Researcher: The target is peptide methionine sulfoxide reductase MsrA.

Target sequence: MEKATFAAGCFWGVEEAFYDEPGVIATRVGYTGGTLENPTYQQVCSGTTGHAEAVEVTFEPARISYEQLLKIFWQSHDPTQLDRQGPDVGSQYRSAIFYHTDEQRVLAEASREALDLSGRYQRSVVTEVAPAATFWQAEEYHQKYHKKNGGGCGF

Starting minibinder: SDPNSPGDRERARERERESKRRLVEALEILNEYAVKITALPNVDLDRVTRVLGRILDVFERAAKILPGNERFDRVFEHFKRVEERFLERVRRQ

Co-folded model of the target and the binder:
Amino acid sequence: MEKATFAAGCFWGVEEAFYDEPGVIATRVGYTGGTLENPTYQQVCSGTTGHAEAVEVTFEPARISYEQLLKIFWQSHDPTQLDRQGPDVGSQYRSAIFYHTDEQRVLAEASREALDLSGRYQRSVVTEVAPAATFWQAEEYHQKYHKKNGGGCGF
Amino acid sequence: SDPNSPGDRERARERERESKRRLVEALEILNEYAVKITALPNVDLDRVTRVLGRILDVFERAAKILPGNERFDRVFEHFKRVEERFLERVRRQ
């Protein structure tokens, strides 16, 4: 079992990108990369905590590689948007990879540079690569609330 | 199971070897892109120079976790030659 942490805009959609992948054991959404301890959703939305909305992925390396998770990450968003993702504006929506090991750091940085050099985008890739810090799980009522109300819209 | 058992230690070593192999493969792919972009006649020289600098940092970090790896050493030497040739082109501009 190993962990990977990604930020790519609204964490609800980012979690969906990973949840059903074979070899992904668990996901959770939360806040990381900032300084405020025990942040609430409202505090993070102020844009003043330094936290990103992020997904922590627990995976089995023998079944899915970190490189395969990186591919999913890059395909899930536009990594050239600084401190935003689409209509969601603010540093909490930034593109970021929070590495847990030296191997993850090298792979994340290598993949970022390869993407930047591929010519796929007209602007530079701006994804932050930073060490993993405390992952603050998002409020339970928000996740359950969205599941009830947004779990595919009605019936 | 016991993480220090002979069987568990051998499986851990095998996973480490596979992880290092994948690291080198990722760096080879990155080097292939670097070769392609630095060969183009009309690239943004300043941007490519900065990206090559970040790639050098990646290789230097990788060197610390891949000591004595001959395949890695060959890829890193090739990258240094690619970077050197590109910087010569920049100086002629």
């Amino acid at each position: 079992m190993e962990k990977a942490t990604f930020a790519a805009g609204c964490f609800w959609g980012v979690e969906e990108a990973f949840y059903d992948e074979p070899g992904v054991i668990a996901t959770r959404v939360g806040y990381t990369g900032g300084t405020l301890e025990n942040p609430t959703y409202q505090q993070v939305c102020s844009g003043t905590t330094g936290h990103a909305e992020a997904v922590e992925v627990t995976f089995e390396p023998a079944r899915i590689s970190y490189e395969q998770l990186l591919k999913i990450f890059w395909q899930s968003h536009d990594p050239t948007q600084l401190d935003r993702q689409g209509p969601d504006v603010g540093s909490q929506y930034r593109s970021a990879i929070f590495y847990h090991t030296d191997e993850q750091r090298v792979l994340a940085e290598a993949s970022r540079e390869a993407l930047d050099l591929s010519g796929r985008y007209q602007r530079s890739v701006v994804t932050e690569v930073a060490p993993a810090a405390t992952f603050w799980q998002a409020e339970e009522y928000h996740q359950k609330y969205h599941k009830k109300n947004g779990g595919g819209c009605g019936f | 199971s016991d993480p220090n058992s002979p069987g568990d230690r051998e499986r851990a070593r095998e996973r480490e070897r596979e992880s290092k192999r994948r690291l080198v493969e990722a760096l080879e792919i990155l080097n292939e892109y670097a070769v392609k972009i630095t060969a183009l006649p009309n690239v943004d020289l300043d941007r490519v120079t900065r990206v090559l600098g970040r790639i050098l940092d990646v290789f230097e970090r990788a060197a610390k976790i891949l000591p004595g790896n001959e395949r890695f050493d060959r890829v890193f030497e090739h990258f240094k030659r690619v970077e050197e040739r590109f910087l010569e082109r920049v100086r002629r501009q």

All structures and outcomes here are computed, not measured.

What comes of changing the binder's tyrosine 33 to alanine?

Modeller: On helix 1, the tyrosine rests against the target's Ala114, Leu117 and Ser118. The mutant scores above the start and becomes the best design so far. Alanine keeps only the Leu117 contact, which suggests that the bulky ring fits awkwardly here.

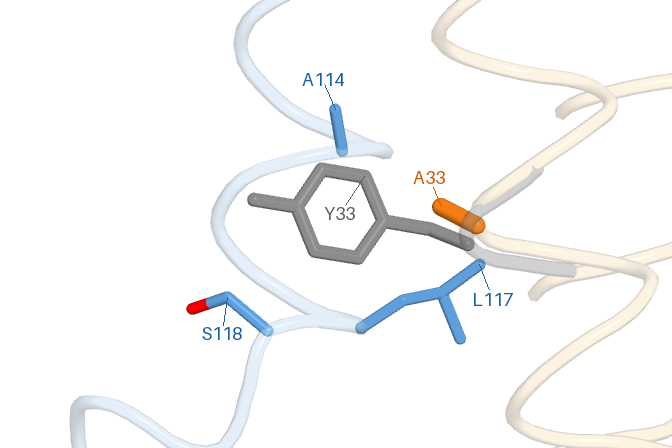
Tyrosine 33 to alanine, with the old side chain gray, the new one orange, and the target's Ala114, Leu117 and Ser118 blue. Dashes in these pictures mark polar contacts in a single prediction; the text counts only contacts that most of the models share.

Researcher: With Ala33 in place, what about arginine 54 to glutamate?

Modeller: This helix 2 arginine forms salt bridges with the target's Glu113 and Asp116, though it also lies near Arg112. The mutant scores below the best design so far, so arginine stays. Glutamate loses both bridges and puts negative charge beside Glu113, probably replacing attraction with repulsion.

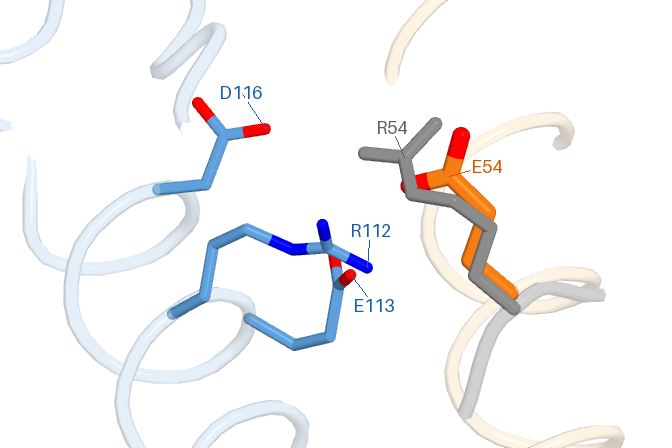
Arginine 54 to glutamate, beside the target's Arg112, Glu113 and Asp116.

Researcher: And alanine 33 to leucine together with valine 51 to threonine?

Modeller: Both original residues touch the target's Leu117, one from each helix. The pair scores about level with the best design so far and is set aside. Both replacements still meet Leu117, and the leucine also reaches the target's Ala114, with no net benefit.

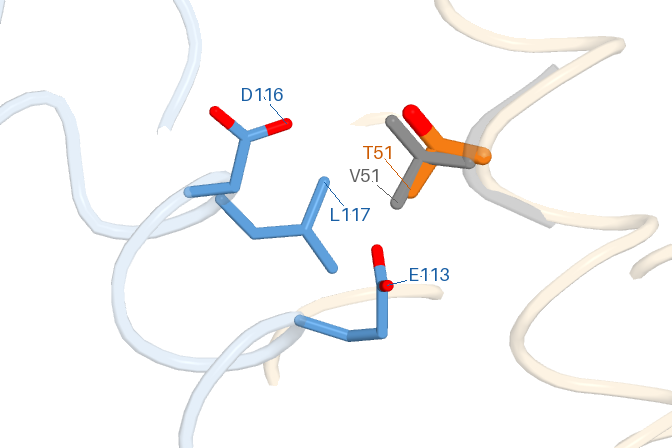
Valine 51 to threonine, with the target's Glu113, Asp116 and Leu117.

Researcher: What about valine 51 to isoleucine alone, at that same Leu117 contact?

Modeller: It makes no clear difference, and valine remains. The larger isoleucine touches the target's Asp116 as well as Leu117, so this position seems to tolerate modest variation.

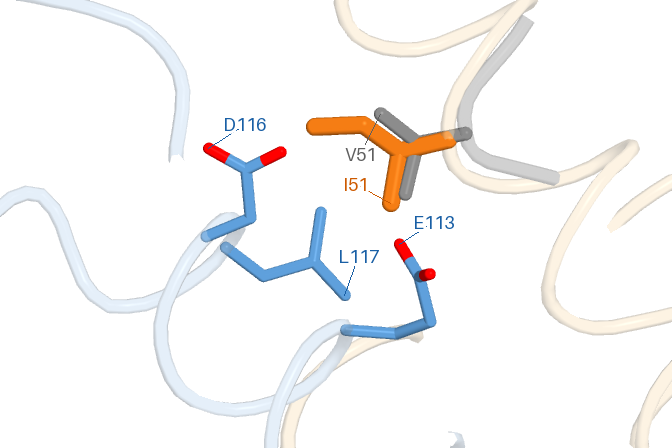
Valine 51 to isoleucine, near the target's Glu113, Asp116 and Leu117.

Researcher: How does alanine 62 to threonine fare?

Modeller: This helix 2 alanine sits against the target's Val106. The result is essentially a tie, so alanine stays. Threonine only grazes Val106. Elsewhere, the binder's Arg47 gains hydrogen bonds to the target backbone while other contacts disappear, and these shifts may cancel.

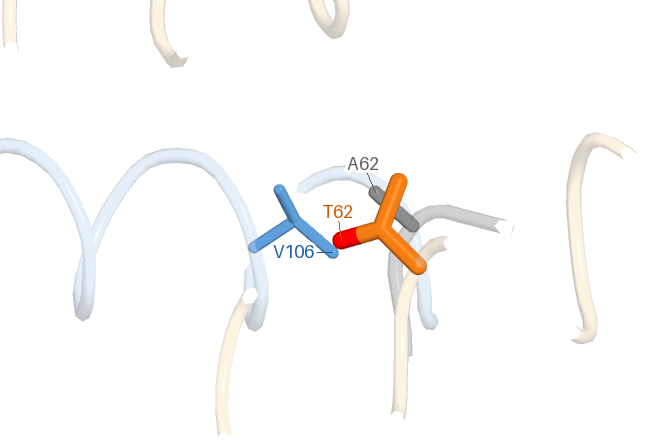
Alanine 62 to threonine, next to the target's Val106.

Researcher: And lysine 20 to asparagine?

Modeller: The lysine, on helix 1, just brushes the target's Glu103. This mutant scores about the same as the best design so far and is not kept. Asparagine finds no lasting target contact, consistent with a peripheral position.

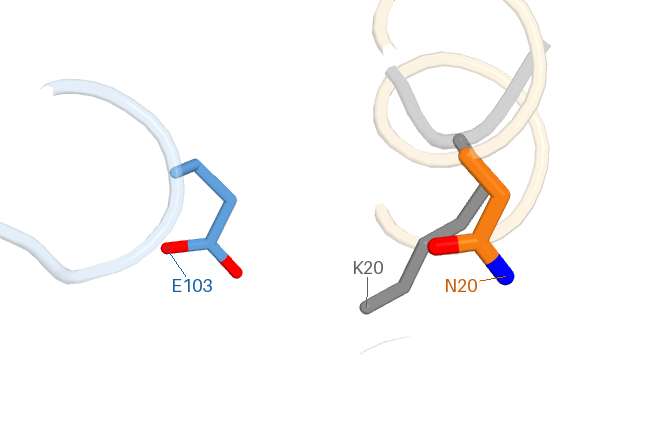
Lysine 20 to asparagine, with the target's Glu103.

Researcher: What happens with arginine 61 to asparagine?

Modeller: On helix 2, the arginine forms a salt bridge with the target's Glu109 and lies against Val106 and the similarly charged Arg105. The outcome is about even, leaving arginine in place. Asparagine scarcely reaches any of them, so relief from repulsion may offset the lost bridge and packing.

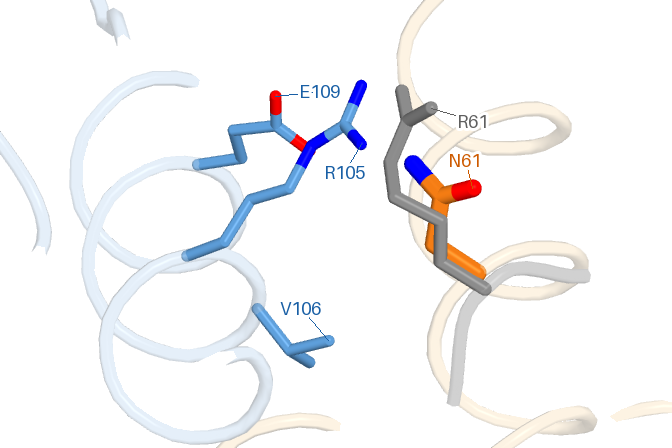
Arginine 61 to asparagine, by the target's Arg105, Val106 and Glu109.

Researcher: What about alanine 33 to methionine?

Modeller: Alanine contacts the target's Leu117. The mutant scores far below the best design so far and is dropped. Its placement on the target is too uncertain to read contacts from. The long side chain may fit poorly, but size alone is an incomplete explanation, since leucine is tolerated alongside Thr51.

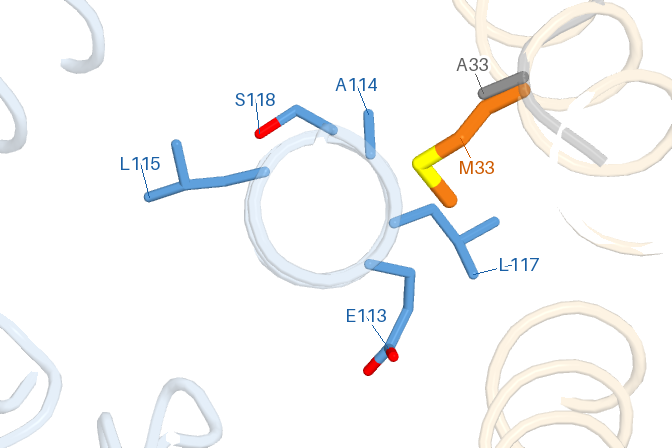
Alanine 33 to methionine, laid onto the earlier design's pose, with the target's Glu113, Ala114, Leu117 and Ser118.

Researcher: And isoleucine 37 to methionine with valine 58 to histidine?

Modeller: The isoleucine, on helix 1, meets the target's Leu117, while the valine, on helix 2, covers its Glu109 and Ala110. Together the changes score far below the best design so far, and neither is kept. No reliable bound arrangement emerges. Histidine might crowd the target helix, but either change could be responsible.

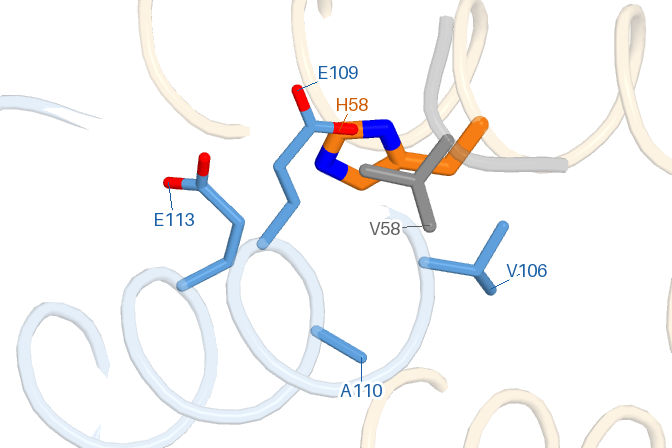
Valine 58 to histidine, among the target's Val106, Glu109, Ala110 and Glu113.

Researcher: How about arginine 61 to phenylalanine?

Modeller: The arginine still pairs with the target's Glu109, alongside Arg105 and Val106. This mutant scores above the best design so far and replaces it. The ring lies against the target's Asp102, Arg105 and Val106, while the binder's Leu27 also gains contact with Val106. Phenylalanine probably removes the repulsion while supplying packing that asparagine cannot.

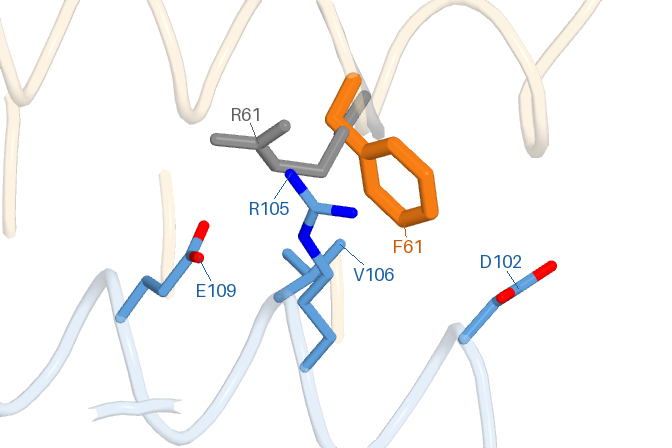
Arginine 61 to phenylalanine, with the target's Asp102, Arg105, Val106 and Glu109.

Researcher: From there, what about alanine 33 to serine plus phenylalanine 61 to glutamate?

Modeller: Alanine touches the target's Leu117, and the ring spans Asp102, Arg105 and Val106. The pair lands far below the best design so far and is discarded. Serine hardly reaches Leu117, while glutamate forms a salt bridge with Arg105. Losing nonpolar surface may outweigh that bridge, though the two effects cannot be separated.

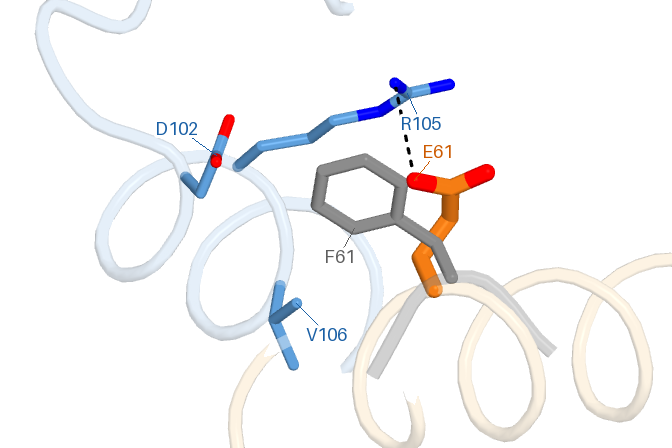
Phenylalanine 61 to glutamate, beside the target's Asp102, Arg105 and Val106.

Researcher: And isoleucine 37 to valine with isoleucine 55 to serine?

Modeller: Both isoleucines contact the target's Leu117, and the one at 55, on helix 2, also meets Glu113. The mutant scores above the best design so far, so both changes carry forward. Valine still holds Leu117, serine only skims Glu113 and Leu117, and the binder's Arg47 now rests against the target's Arg123. Smaller side chains may let the binder settle better, but neither change can be credited alone.

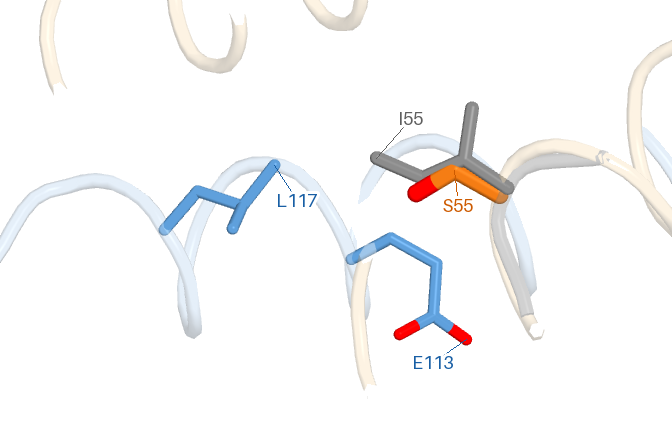
Isoleucine 55 to serine, near the target's Glu113 and Leu117.

Researcher: What about leucine 30 to histidine with phenylalanine 61 to glutamate?

Modeller: This helix 1 leucine lies across the target's Ala110, Glu113 and Ala114, and the ring covers Asp102, Arg105 and Val106. Scoring below the best design so far, the pair is dropped. Histidine trades Ala110 for the target's Leu117, while glutamate pairs with Arg105 but sits near the negative Asp102. Added polarity at either position could be the cost.

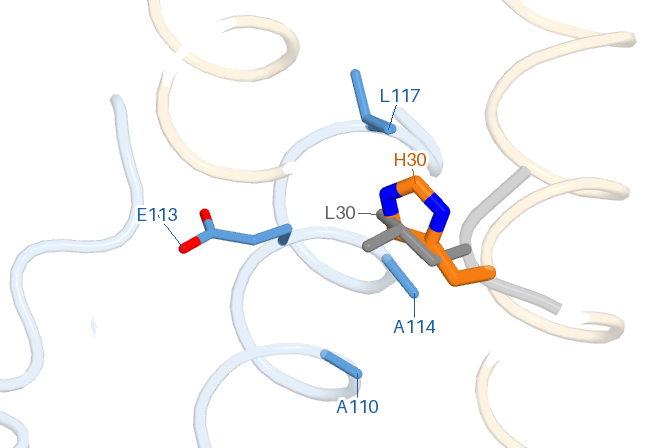
Leucine 30 to histidine, with the target's Ala110, Glu113, Ala114 and Leu117.

Researcher: And phenylalanine 61 to leucine with isoleucine 65 to methionine?

Modeller: The ring has those same partners, and the isoleucine, further along helix 2, touches the target's Asp102. The mutant roughly matches the best design so far and is not adopted. Leucine retains the target's Arg105 and Val106, while methionine reaches Asp102 and Glu103. Nonpolar character may therefore matter more at 61 than an aromatic ring.

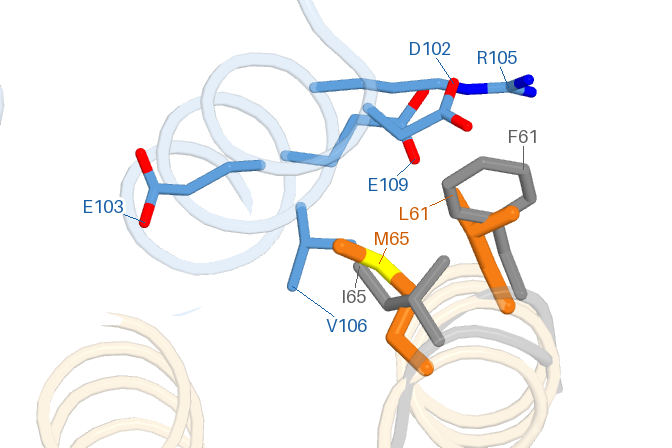
Phenylalanine 61 to leucine and isoleucine 65 to methionine, with the target's Asp102, Glu103, Arg105 and Val106.

Researcher: What does isoleucine 65 to glutamate do at that Asp102 contact?

Modeller: The outcome is about unchanged, and isoleucine stays. Glutamate still touches the target's Asp102 despite their shared charge. New polar contacts from the binder's Ser19 and Arg22 to the target's Glu103 may compensate.

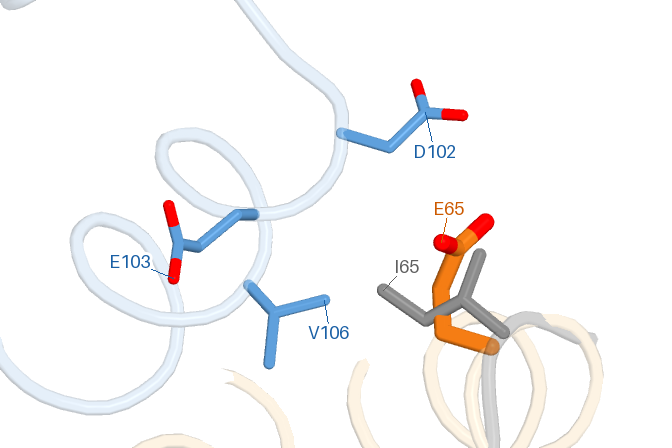
Isoleucine 65 to glutamate, by the target's Asp102, Glu103 and Val106.

Researcher: And leucine 30 to arginine?

Modeller: Leucine covers the target's Ala110, Glu113 and Ala114. The change scores below the best design so far and is rejected. Arginine keeps only Glu113, and the binder's Arg47 loses its hydrogen bonds to the target backbone. The two alanines likely suit a nonpolar partner, which also fits the histidine result.

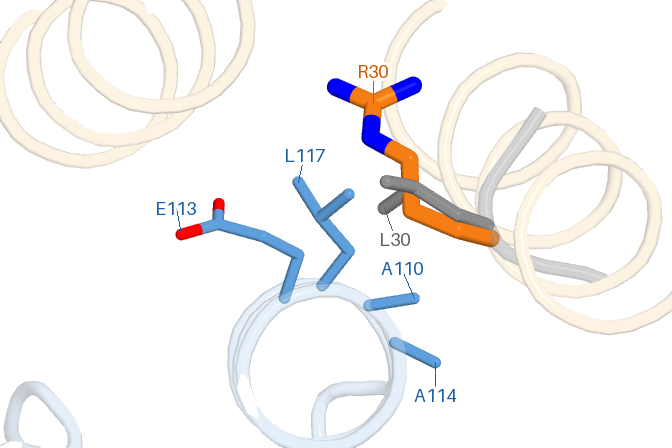
Leucine 30 to arginine, near the target's Ala110, Glu113, Ala114 and Leu117.

Researcher: Which design is best overall?

Modeller: It combines tyrosine 33 to alanine, isoleucine 37 to valine, isoleucine 55 to serine and arginine 61 to phenylalanine. It scores far above the start, with a confidently predicted interface.

Its sequence: SDPNSPGDRERARERERESKRRLVEALEILNEAAVKVTALPNVDLDRVTRVLGRSLDVFEFAAKILPGNERFDRVFEHFKRVEERFLERVRRQ

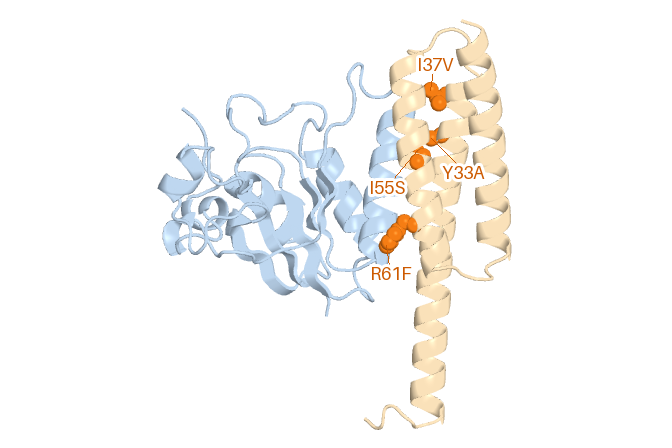
The whole final complex, with the target pale blue, the binder pale orange, and side chains that differ from the start as orange spheres.

Researcher: So what does this target want from a binder?

Modeller: The predictions favor nonpolar side chains along the target helix from Val106 to Leu117. The binder's Leu23, Leu27, Phe61 and Ala62 gather around Val106, with a sizeable hydrophobic residue preferred at 61. Its Leu30 and Val58 cover the target's Ala110. Around the target's Leu117, compact residues do well: alanine at 33, valine at 51, and Val37 and Ser55 as a pair.

Positive charge is favored opposite the target's Glu113 and Asp116. The binder's Arg54 bridges both, and its Arg47, never varied, pairs with Asp116 and hydrogen bonds to the target's loop backbone from Tyr121 to Arg123. Binder positions 20 and 65 appear forgiving.

For predicted binding, avoid glutamate at 54, arginine at 30 and methionine or tyrosine at 33. Glutamate at 61, histidine at 30 or 58, serine at 33 and methionine at 37 are also suspect, though each appears only alongside another change.